# Nanobody design against the retrovirus-related pol polyprotein from transposon 17.6

Target sequence: MKETFVMRSHASDFGIGAILLQDRDGTLMSCRYASRKLLLRESRYSAALALVFAVTQFQRYLAFNHFILQTDHKPLSFLRADSPKNARLMRWALALQEFSFQVVHIPGSENVHADVLSRLC

Starting nanobody (both chains are numbered sequentially): QVQLVESGGGSVQAGGSLRLSCAASGTTLSIVSAGWFRQAPGKEREGVAALFLSFGTTYYADSVKGRFTVSLDNAKNTVYLQMNSLKPEDTALYYCAADFPSPVIDAGYFGQRYWGQGTQVTVSA

Predicted starting complex, target first:
Amino acid sequence: MKETFVMRSHASDFGIGAILLQDRDGTLMSCRYASRKLLLRESRYSAALALVFAVTQFQRYLAFNHFILQTDHKPLSFLRADSPKNARLMRWALALQEFSFQVVHIPGSENVHADVLSRLC
Amino acid sequence: QVQLVESGGGSVQAGGSLRLSCAASGTTLSIVSAGWFRQAPGKEREGVAALFLSFGTTYYADSVKGRFTVSLDNAKNTVYLQMNSLKPEDTALYYCAADFPSPVIDAGYFGQRYWGQGTQVTVSA
Repeated sequence: MKETFVMRSHASDFGIGAILLQDRDGTLMSCRYASRKLLLRESRYSAALALVFAVTQFQRYLAFNHFILQTDHKPLSFLRADSPKNARLMRWALALQEFSFQVVHIPGSENVHADVLSRLC
Repeated sequence: QVQLVESGGGSVQAGGSLRLSCAASGTTLSIVSAGWFRQAPGKEREGVAALFLSFGTTYYADSVKGRFTVSLDNAKNTVYLQMNSLKPEDTALYYCAADFPSPVIDAGYFGQRYWGQGTQVTVSA
């Protein structure tokens, strides 16, 4: 059976968190965790930052695999390439294009582990 | 139409070396990341080497680490795989994959990945 990576990311007022999961016969099993505090200047667009943080931390696993990003934010409209808001968002959008993934929205109640990680900072 | 064309495959004795090339054409866009994959008969395709340009990082499968080196010549839009100390177990069809910027970010997909047709590498004992 082909293993599929699933990544979850979340941002809180205090930090960002991510978890890498594998689907093993229909059961998602956690493999890696990452988190860090947000700097004061990072409070805007923290959901996008959480995603960039996650792909950076997990590059070894994502280098060879298409993955599914599960998120409880509606974060990606501000990353539209046709209307960049500032240079930082543009750089983040371009960095994400170095990875192959699909975004799937999940309710916040299903993203508890990533949410907890984002608050432990 | 973006096309990736691999070259440099062939037959070699164990312990030998080969250099694979993967040239991108049909686009004005530059490669932003790339990888090499291989598939032996009856086996699943596996990742061999990857390079992320903006991050400046490379990754290798454990079976090839220390023997293979991936590189990117961005001016030529060409990815290379230098394969040294080749073993019979390295015999496979080798594919390159390259990612390019995509204008459609909010469609739920990121990056535009293309695949080559593959080049055969055969390592005899």

All structures and binding outcomes here come from computational prediction, not from experiment.

## Candidate 1: tyrosine 59 to valine

This CDR2 mutation scores far below the starting design, the initial baseline. The binder's Tyr59 hydrogen-bonds to target Gln59 and lies against Gln59, Arg60, Ala63 and Phe64. With valine, no reliable pose emerges, suggesting that the starting design depends on the ring's reach or its hydroxyl.

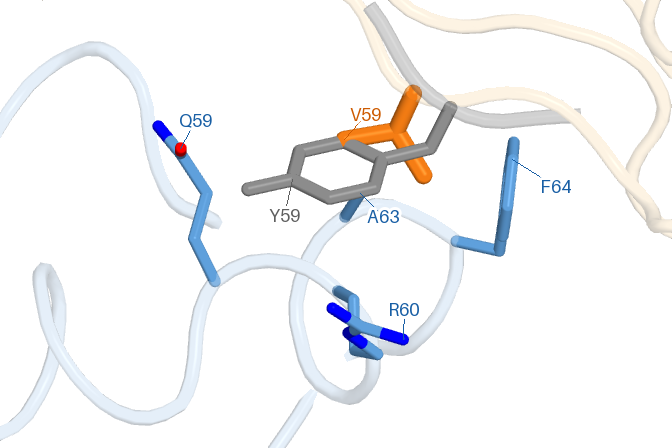
Tyrosine 59 to valine, with the old side chain in gray, the new in orange, and target Gln59, Arg60, Ala63 and Phe64 in blue. Each close-up shows one of several predicted models, with close polar atoms joined by dashes; the text counts only contacts that most of the models share.

## Candidate 2: phenylalanine 55 to leucine

The candidate underperforms the baseline in silico. Phe55, in the binder's CDR2, rests on target Thr56, Gln59, Ala95 and Phe99. Leucine is also hydrophobic but may cover this patch less well than a flat ring, and the complex becomes uncertain.

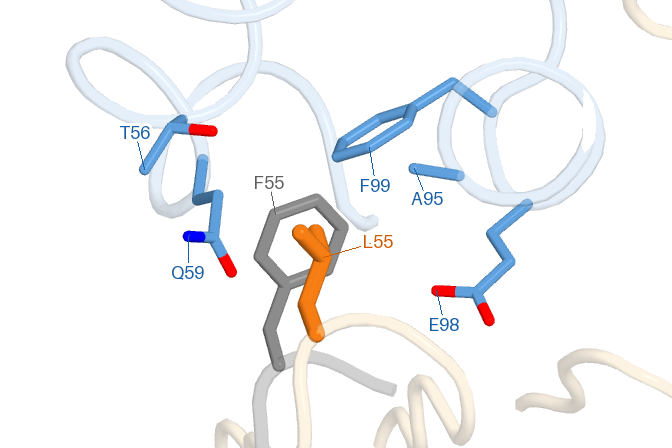
Phenylalanine 55 to leucine, beside target Thr56, Gln59, Ala95, Glu98 and Phe99.

## Candidate 3: tyrosine 59 to leucine

Leucine is expected to hurt badly. Though longer than valine, it also lacks the ring and cannot hydrogen-bond to target Gln59. The binder again has no dependable placement, so extra aliphatic bulk seems insufficient in this background.

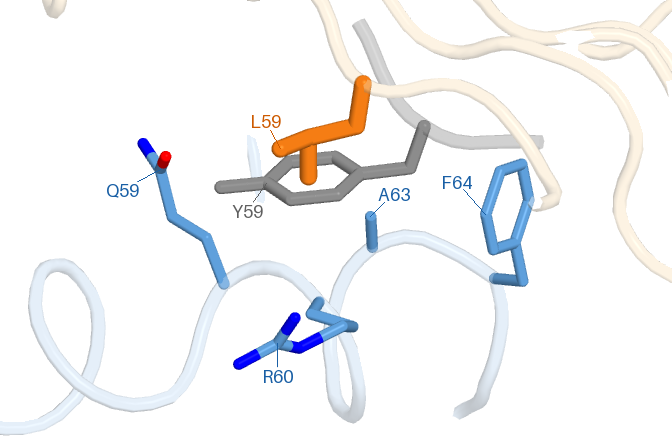
Tyrosine 59 to leucine, with target Gln59, Arg60, Ala63 and Phe64.

## Candidate 4: serine 33 to leucine, phenylalanine 55 to histidine, glycine 111 to histidine

Together these score far below the baseline. In CDR1, leucine removes the Ser33 hydroxyl that bonds to the backbone of target Glu98. Histidine makes the binder's ring at 55 more polar and adds bulk at CDR3's Gly111, which only grazed target Gln97 and Phe99. The pose is unresolved, and any of these mutations could be responsible.

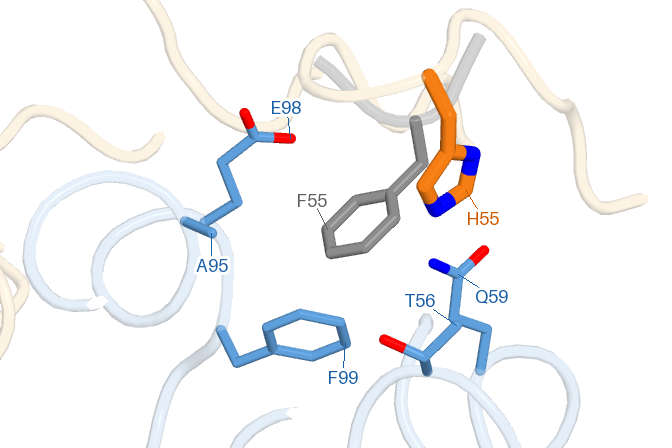
Phenylalanine 55 to histidine, overlaid on the earlier pose near target Gln59, Ala95 and Phe99.

## Candidate 5: serine 33 to lysine, phenylalanine 110 to leucine, arginine 113 to phenylalanine

This combination underperforms heavily in silico. The binder gives up the Ser33 hydroxyl and CDR3's Phe110 ring, which sits against target Leu76, Leu96, Phe101 and Val103. Its Arg113 only brushed target Ser100. Weaker hydrophobic packing is a plausible cause, but there is no trustworthy pose to check.

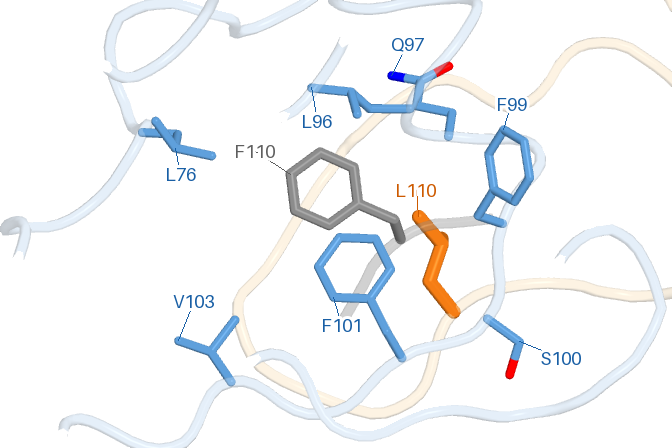
Phenylalanine 110 to leucine, among target Leu76, Leu96, Phe101 and Val103.

## Candidate 6: alanine 50 to tyrosine

Tyrosine outperforms alanine in silico, and this candidate becomes the baseline. The CDR2 residue touches target Ala63 and Phe64 both before and after, but a ring probably covers that nonpolar surface more fully than a methyl group. The binder's Tyr59 loses contact with target Ala63, and its Lys65 no longer sits close to the like charge of target Arg60.

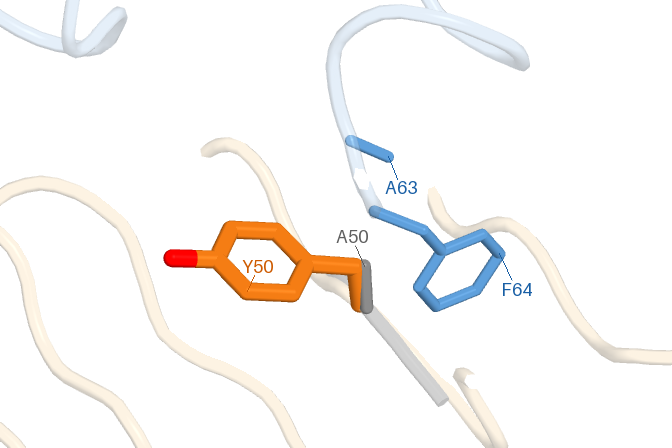
Alanine 50 to tyrosine, next to target Ala63 and Phe64.

## Candidate 7: aspartate 106 to threonine

The result is level with the baseline, so the mutation is not kept. CDR3's Asp106 only skims target Ser77 and Arg80, and threonine makes no lasting contact. Elsewhere, the binder's Phe55 and Phe110 reach target Glu98 and Leu51 respectively, while its Lys65 returns toward target Arg60.

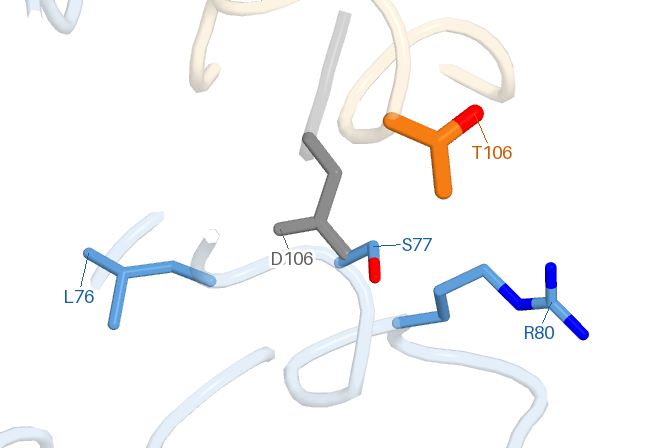
Aspartate 106 to threonine, near target Leu76, Ser77 and Arg80.

## Candidate 8: tyrosine 50 to proline

Proline scores far below the baseline. It removes the ring facing target Ala63 and Phe64, and the binder cannot be placed with confidence. Since alanine supported a pose, small size alone is an unlikely explanation. Proline may distort the binder's strand here.

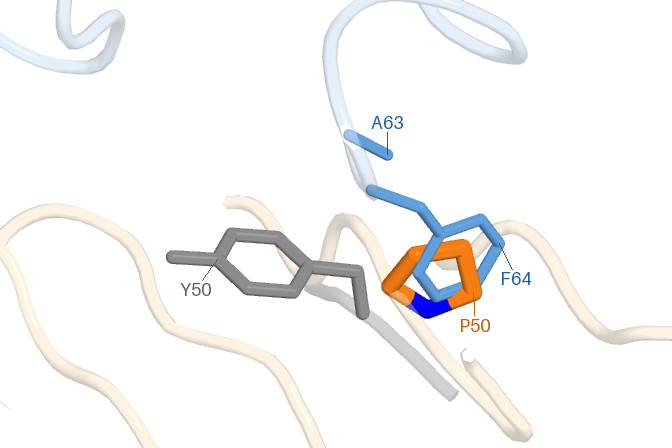
Tyrosine 50 to proline, superimposed on the earlier pose by target Ala63 and Phe64.

## Candidate 9: aspartate 106 to proline

This mutation is expected neither to help nor to hurt, and the baseline stands. Like threonine, proline has no stable target contact, although the binder's Phe110 now meets target Leu79. Position 106 appears to contribute little.

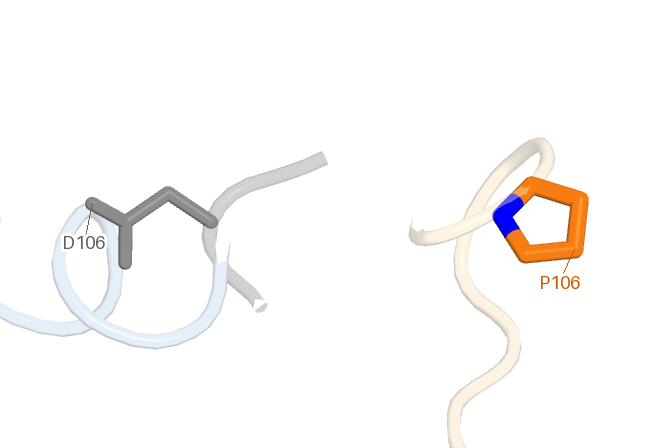
Aspartate 106 to proline, with the old binder laid onto the new pose and no target residue close enough to draw.

## Candidate 10: valine 32 to alanine, tyrosine 59 to valine, proline 101 to arginine

The trio scores above the baseline and is carried forward. In CDR3, Pro101 had only brushed target Gln97, whereas arginine forms a salt bridge with target Glu98 and a hydrogen bond to the Leu94 backbone. CDR1's Ala32 still touches target Glu98. The binder's Val59 loses the bond to target Gln59 but packs against Gln59, Arg60, Ala63 and Phe64.

Elsewhere, the binder's Ser54 and Ile105 pick up target Ala95 and Ala93 respectively, and its Gly108 loses a backbone bond to target Val103. The salt bridge is an attractive explanation, but arginine is not tested alone. Valine 59 may be tolerated now because Tyr50 or Arg101 supplies extra support.

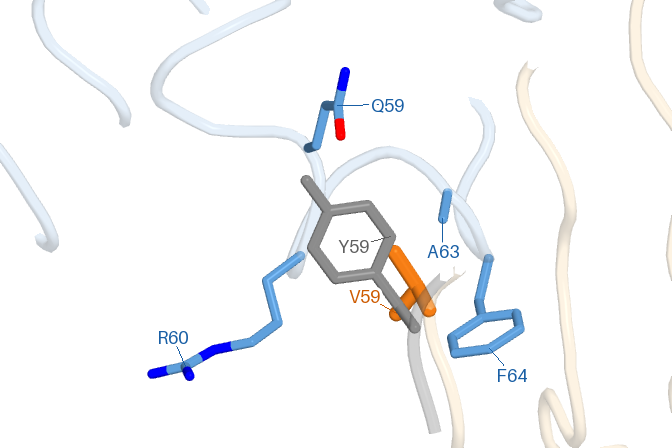
Tyrosine 59 to valine, against target Gln59, Arg60, Ala63 and Phe64.

## Candidate 11: alanine 107 to phenylalanine, phenylalanine 110 to isoleucine, arginine 113 to proline

These CDR3 mutations are expected to hurt. Ile110 keeps the backbone bond and packing with target Phe101 but no longer reaches target Leu96 or Gln97. Phe107 trades alanine's contact with target Leu76 for a glancing one with Val103. Pro113 loses arginine's bond to the target Ala63 backbone, and the binder's Arg101 lets go of target Leu94. The cost may be shared among these losses.

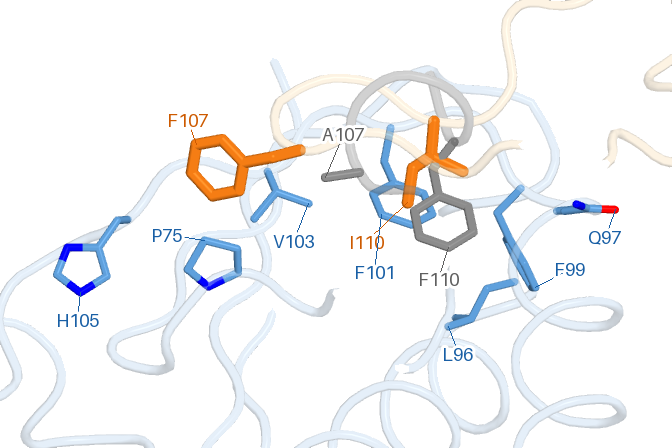
Phenylalanine 110 to isoleucine and alanine 107 to phenylalanine, near target Leu96, Gln97, Phe101 and Val103.

## Candidate 12: proline 103 to glutamate

Glutamate scores about the same as the baseline and is not adopted. CDR3's Pro103 shares a backbone hydrogen bond with target Asp82, while glutamate holds no persistent contact. That bond therefore seems dispensable.

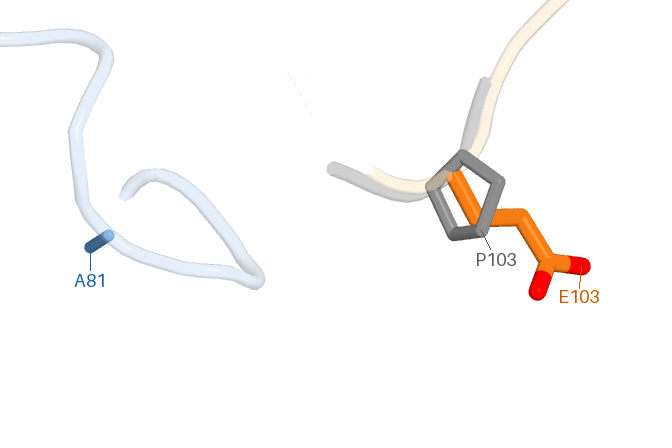
Proline 103 to glutamate, beside target Ala81.

## Candidate 13: serine 54 to aspartate, isoleucine 105 to phenylalanine, arginine 113 to leucine

In silico, this candidate underperforms by a wide margin. CDR2's Ser54 hydrogen-bonds to target Glu98, which would probably repel an aspartate. CDR3's Ile105 nestles among target Leu79, Arg80, Ala81, Ala93 and Gln97, where a ring may not fit. The binder's Leu113 also lacks arginine's means of bonding to target Ala63. No convincing pose remains to distinguish these causes.

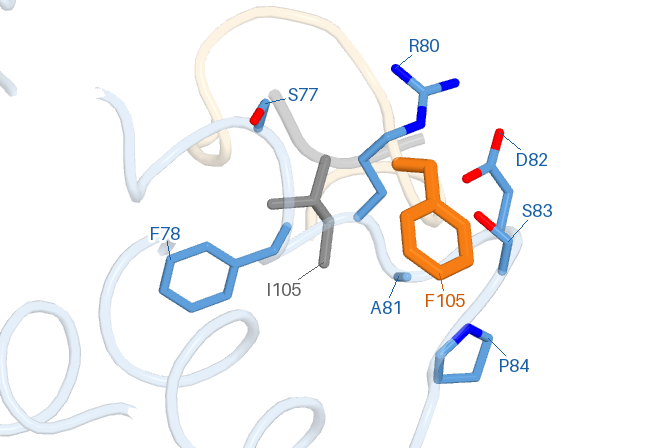
Isoleucine 105 to phenylalanine, laid onto the earlier pose near target Ser77, Arg80, Ala81 and Asp82.

## Candidate 14: phenylalanine 52 to asparagine, phenylalanine 55 to leucine, phenylalanine 100 to methionine

Replacing these rings is expected to hurt severely. CDR2's Phe52 spans target Gln59, Ala63, Glu98 and Phe99, but asparagine reaches only Glu98. The binder's Leu55 keeps target Ala95 and Phe99 while losing Thr56 and Gln59. In CDR3, Met100 drops a faint contact with target Gln97, and Arg101 loses its bond to target Leu94. Reduced CDR2 packing is the likeliest cause, consistent with leucine 55 alone.

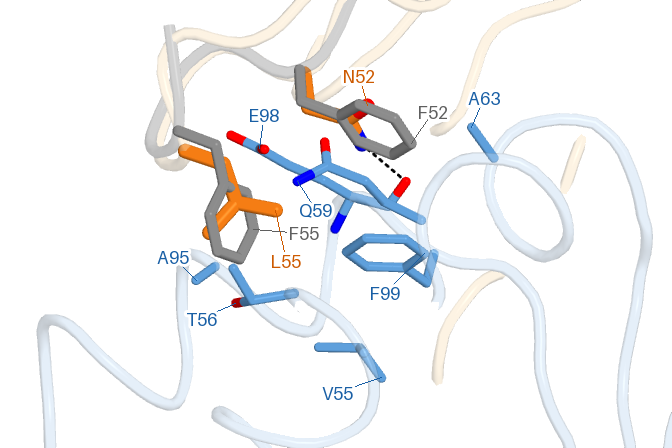
Phenylalanine 55 to leucine and phenylalanine 52 to asparagine, facing target Thr56, Gln59, Ala63, Ala95, Glu98 and Phe99.

## Candidate 15: valine 59 to tyrosine

The reversion scores on a par with the baseline, so valine stays. Tyrosine restores the hydrogen bond to target Gln59 and packs against the same residues as valine, with small contact shifts elsewhere. The tyrosine that mattered in the starting design now seems optional, which points to Ala32 or Arg101 as the source of candidate 10's gain.

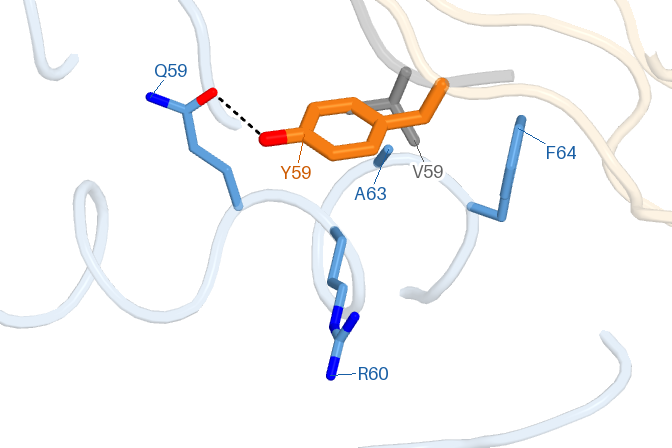
Valine 59 to tyrosine, alongside target Gln59, Arg60, Ala63 and Phe64.

## Candidate 16: aspartate 99 to lysine

Lysine outperforms the baseline in silico and is kept. CDR3's Asp99 lay against target Glu98, acid beside acid. Lysine instead hydrogen-bonds to the backbone of target Gln97 and Phe99. The new bonds and relief of charge repulsion probably outweigh the lost contact between the binder's Ile105 and target Ala81.

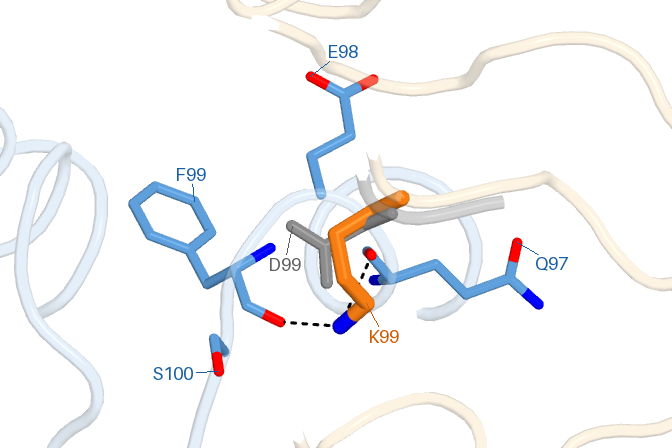
Aspartate 99 to lysine, by target Gln97, Glu98, Phe99 and Ser100.

## Candidate 17: phenylalanine 52 to proline, phenylalanine 100 to leucine, tyrosine 109 to aspartate

This set scores far below the baseline. The binder's Pro52 only grazes target Gln59 and Glu98, giving up Ala63 and Phe99, and its Phe55 also loses target Phe99. Nearby hydrogen bonds rearrange, with the binder's Tyr50 gaining one to the target Glu98 backbone. CDR3's Phe100 and Tyr109 had only marginal contact with target Gln97, so position 52 is the main suspect, though it is not isolated.

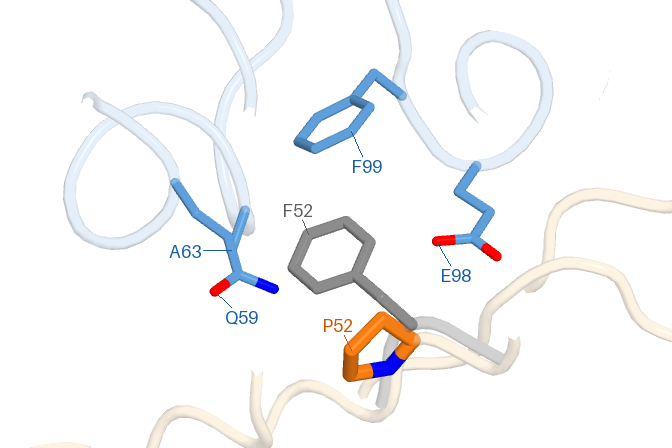
Phenylalanine 52 to proline, opposite target Gln59, Ala63, Glu98 and Phe99.

## Candidate 18: leucine 53 to valine

No appreciable change is predicted, and leucine is retained. This CDR2 residue bonds to target Glu98 through its own backbone, which valine does equally well. The binder's Ser54 loses contact with target Ala95 at no evident cost.

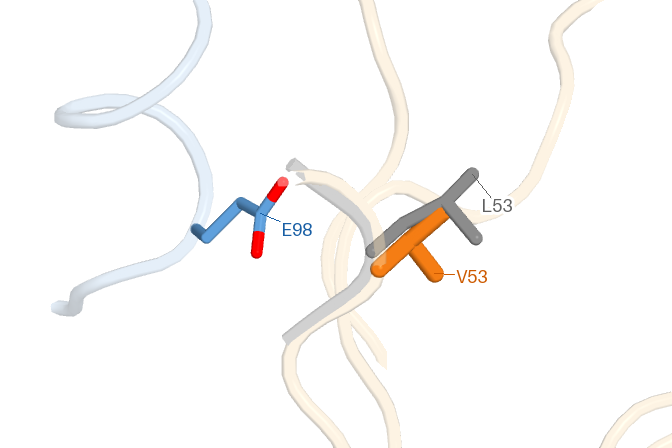
Leucine 53 to valine, next to target Glu98.

## The final design and what the target wants

Candidate 16 is the best overall, carrying Ala32, Tyr50, Val59, Lys99 and Arg101. It scores far above the starting design, with moderate confidence in its predicted interface.

Final sequence: QVQLVESGGGSVQAGGSLRLSCAASGTTLSIASAGWFRQAPGKEREGVAYLFLSFGTTVYADSVKGRFTVSLDNAKNTVYLQMNSLKPEDTALYYCAAKFRSPVIDAGYFGQRYWGQGTQVTVSA

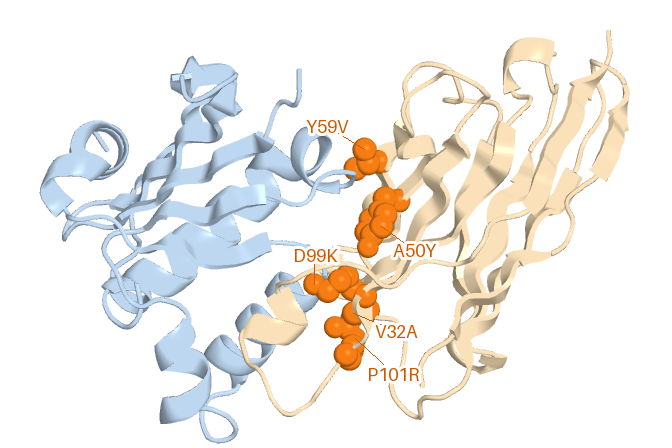
The final complex, with the target in pale blue, the binder in pale orange and side chains that differ from the start as orange spheres.

The predictions favor aromatic rings at binder positions 50, 52 and 55, covering target Ala63, Phe64, Ala95 and Phe99. They also favor Phe110 against target Leu96 and Phe101, with Ile105 on target Leu79 and Ala93, although those binder positions were changed only in combinations.

Around target Glu98, the predictions favor hydrogen-bond donors and positive charge: small hydroxyls at binder positions 33 and 54, lysine at 99 and arginine at 101. Of these, only lysine was tested alone. The binder's Arg113 adds a bond to the target Ala63 backbone, and every combination that replaced it scored lower.

Binder positions 53, 103 and 106 tolerate the substitutions tried, while 59 accepts valine only in the improved background. The changes to avoid, according to the predictions, are proline at 50 or 52, loss of the contacting rings at 52, 55 or 110, and acidic side chains beside target Glu98.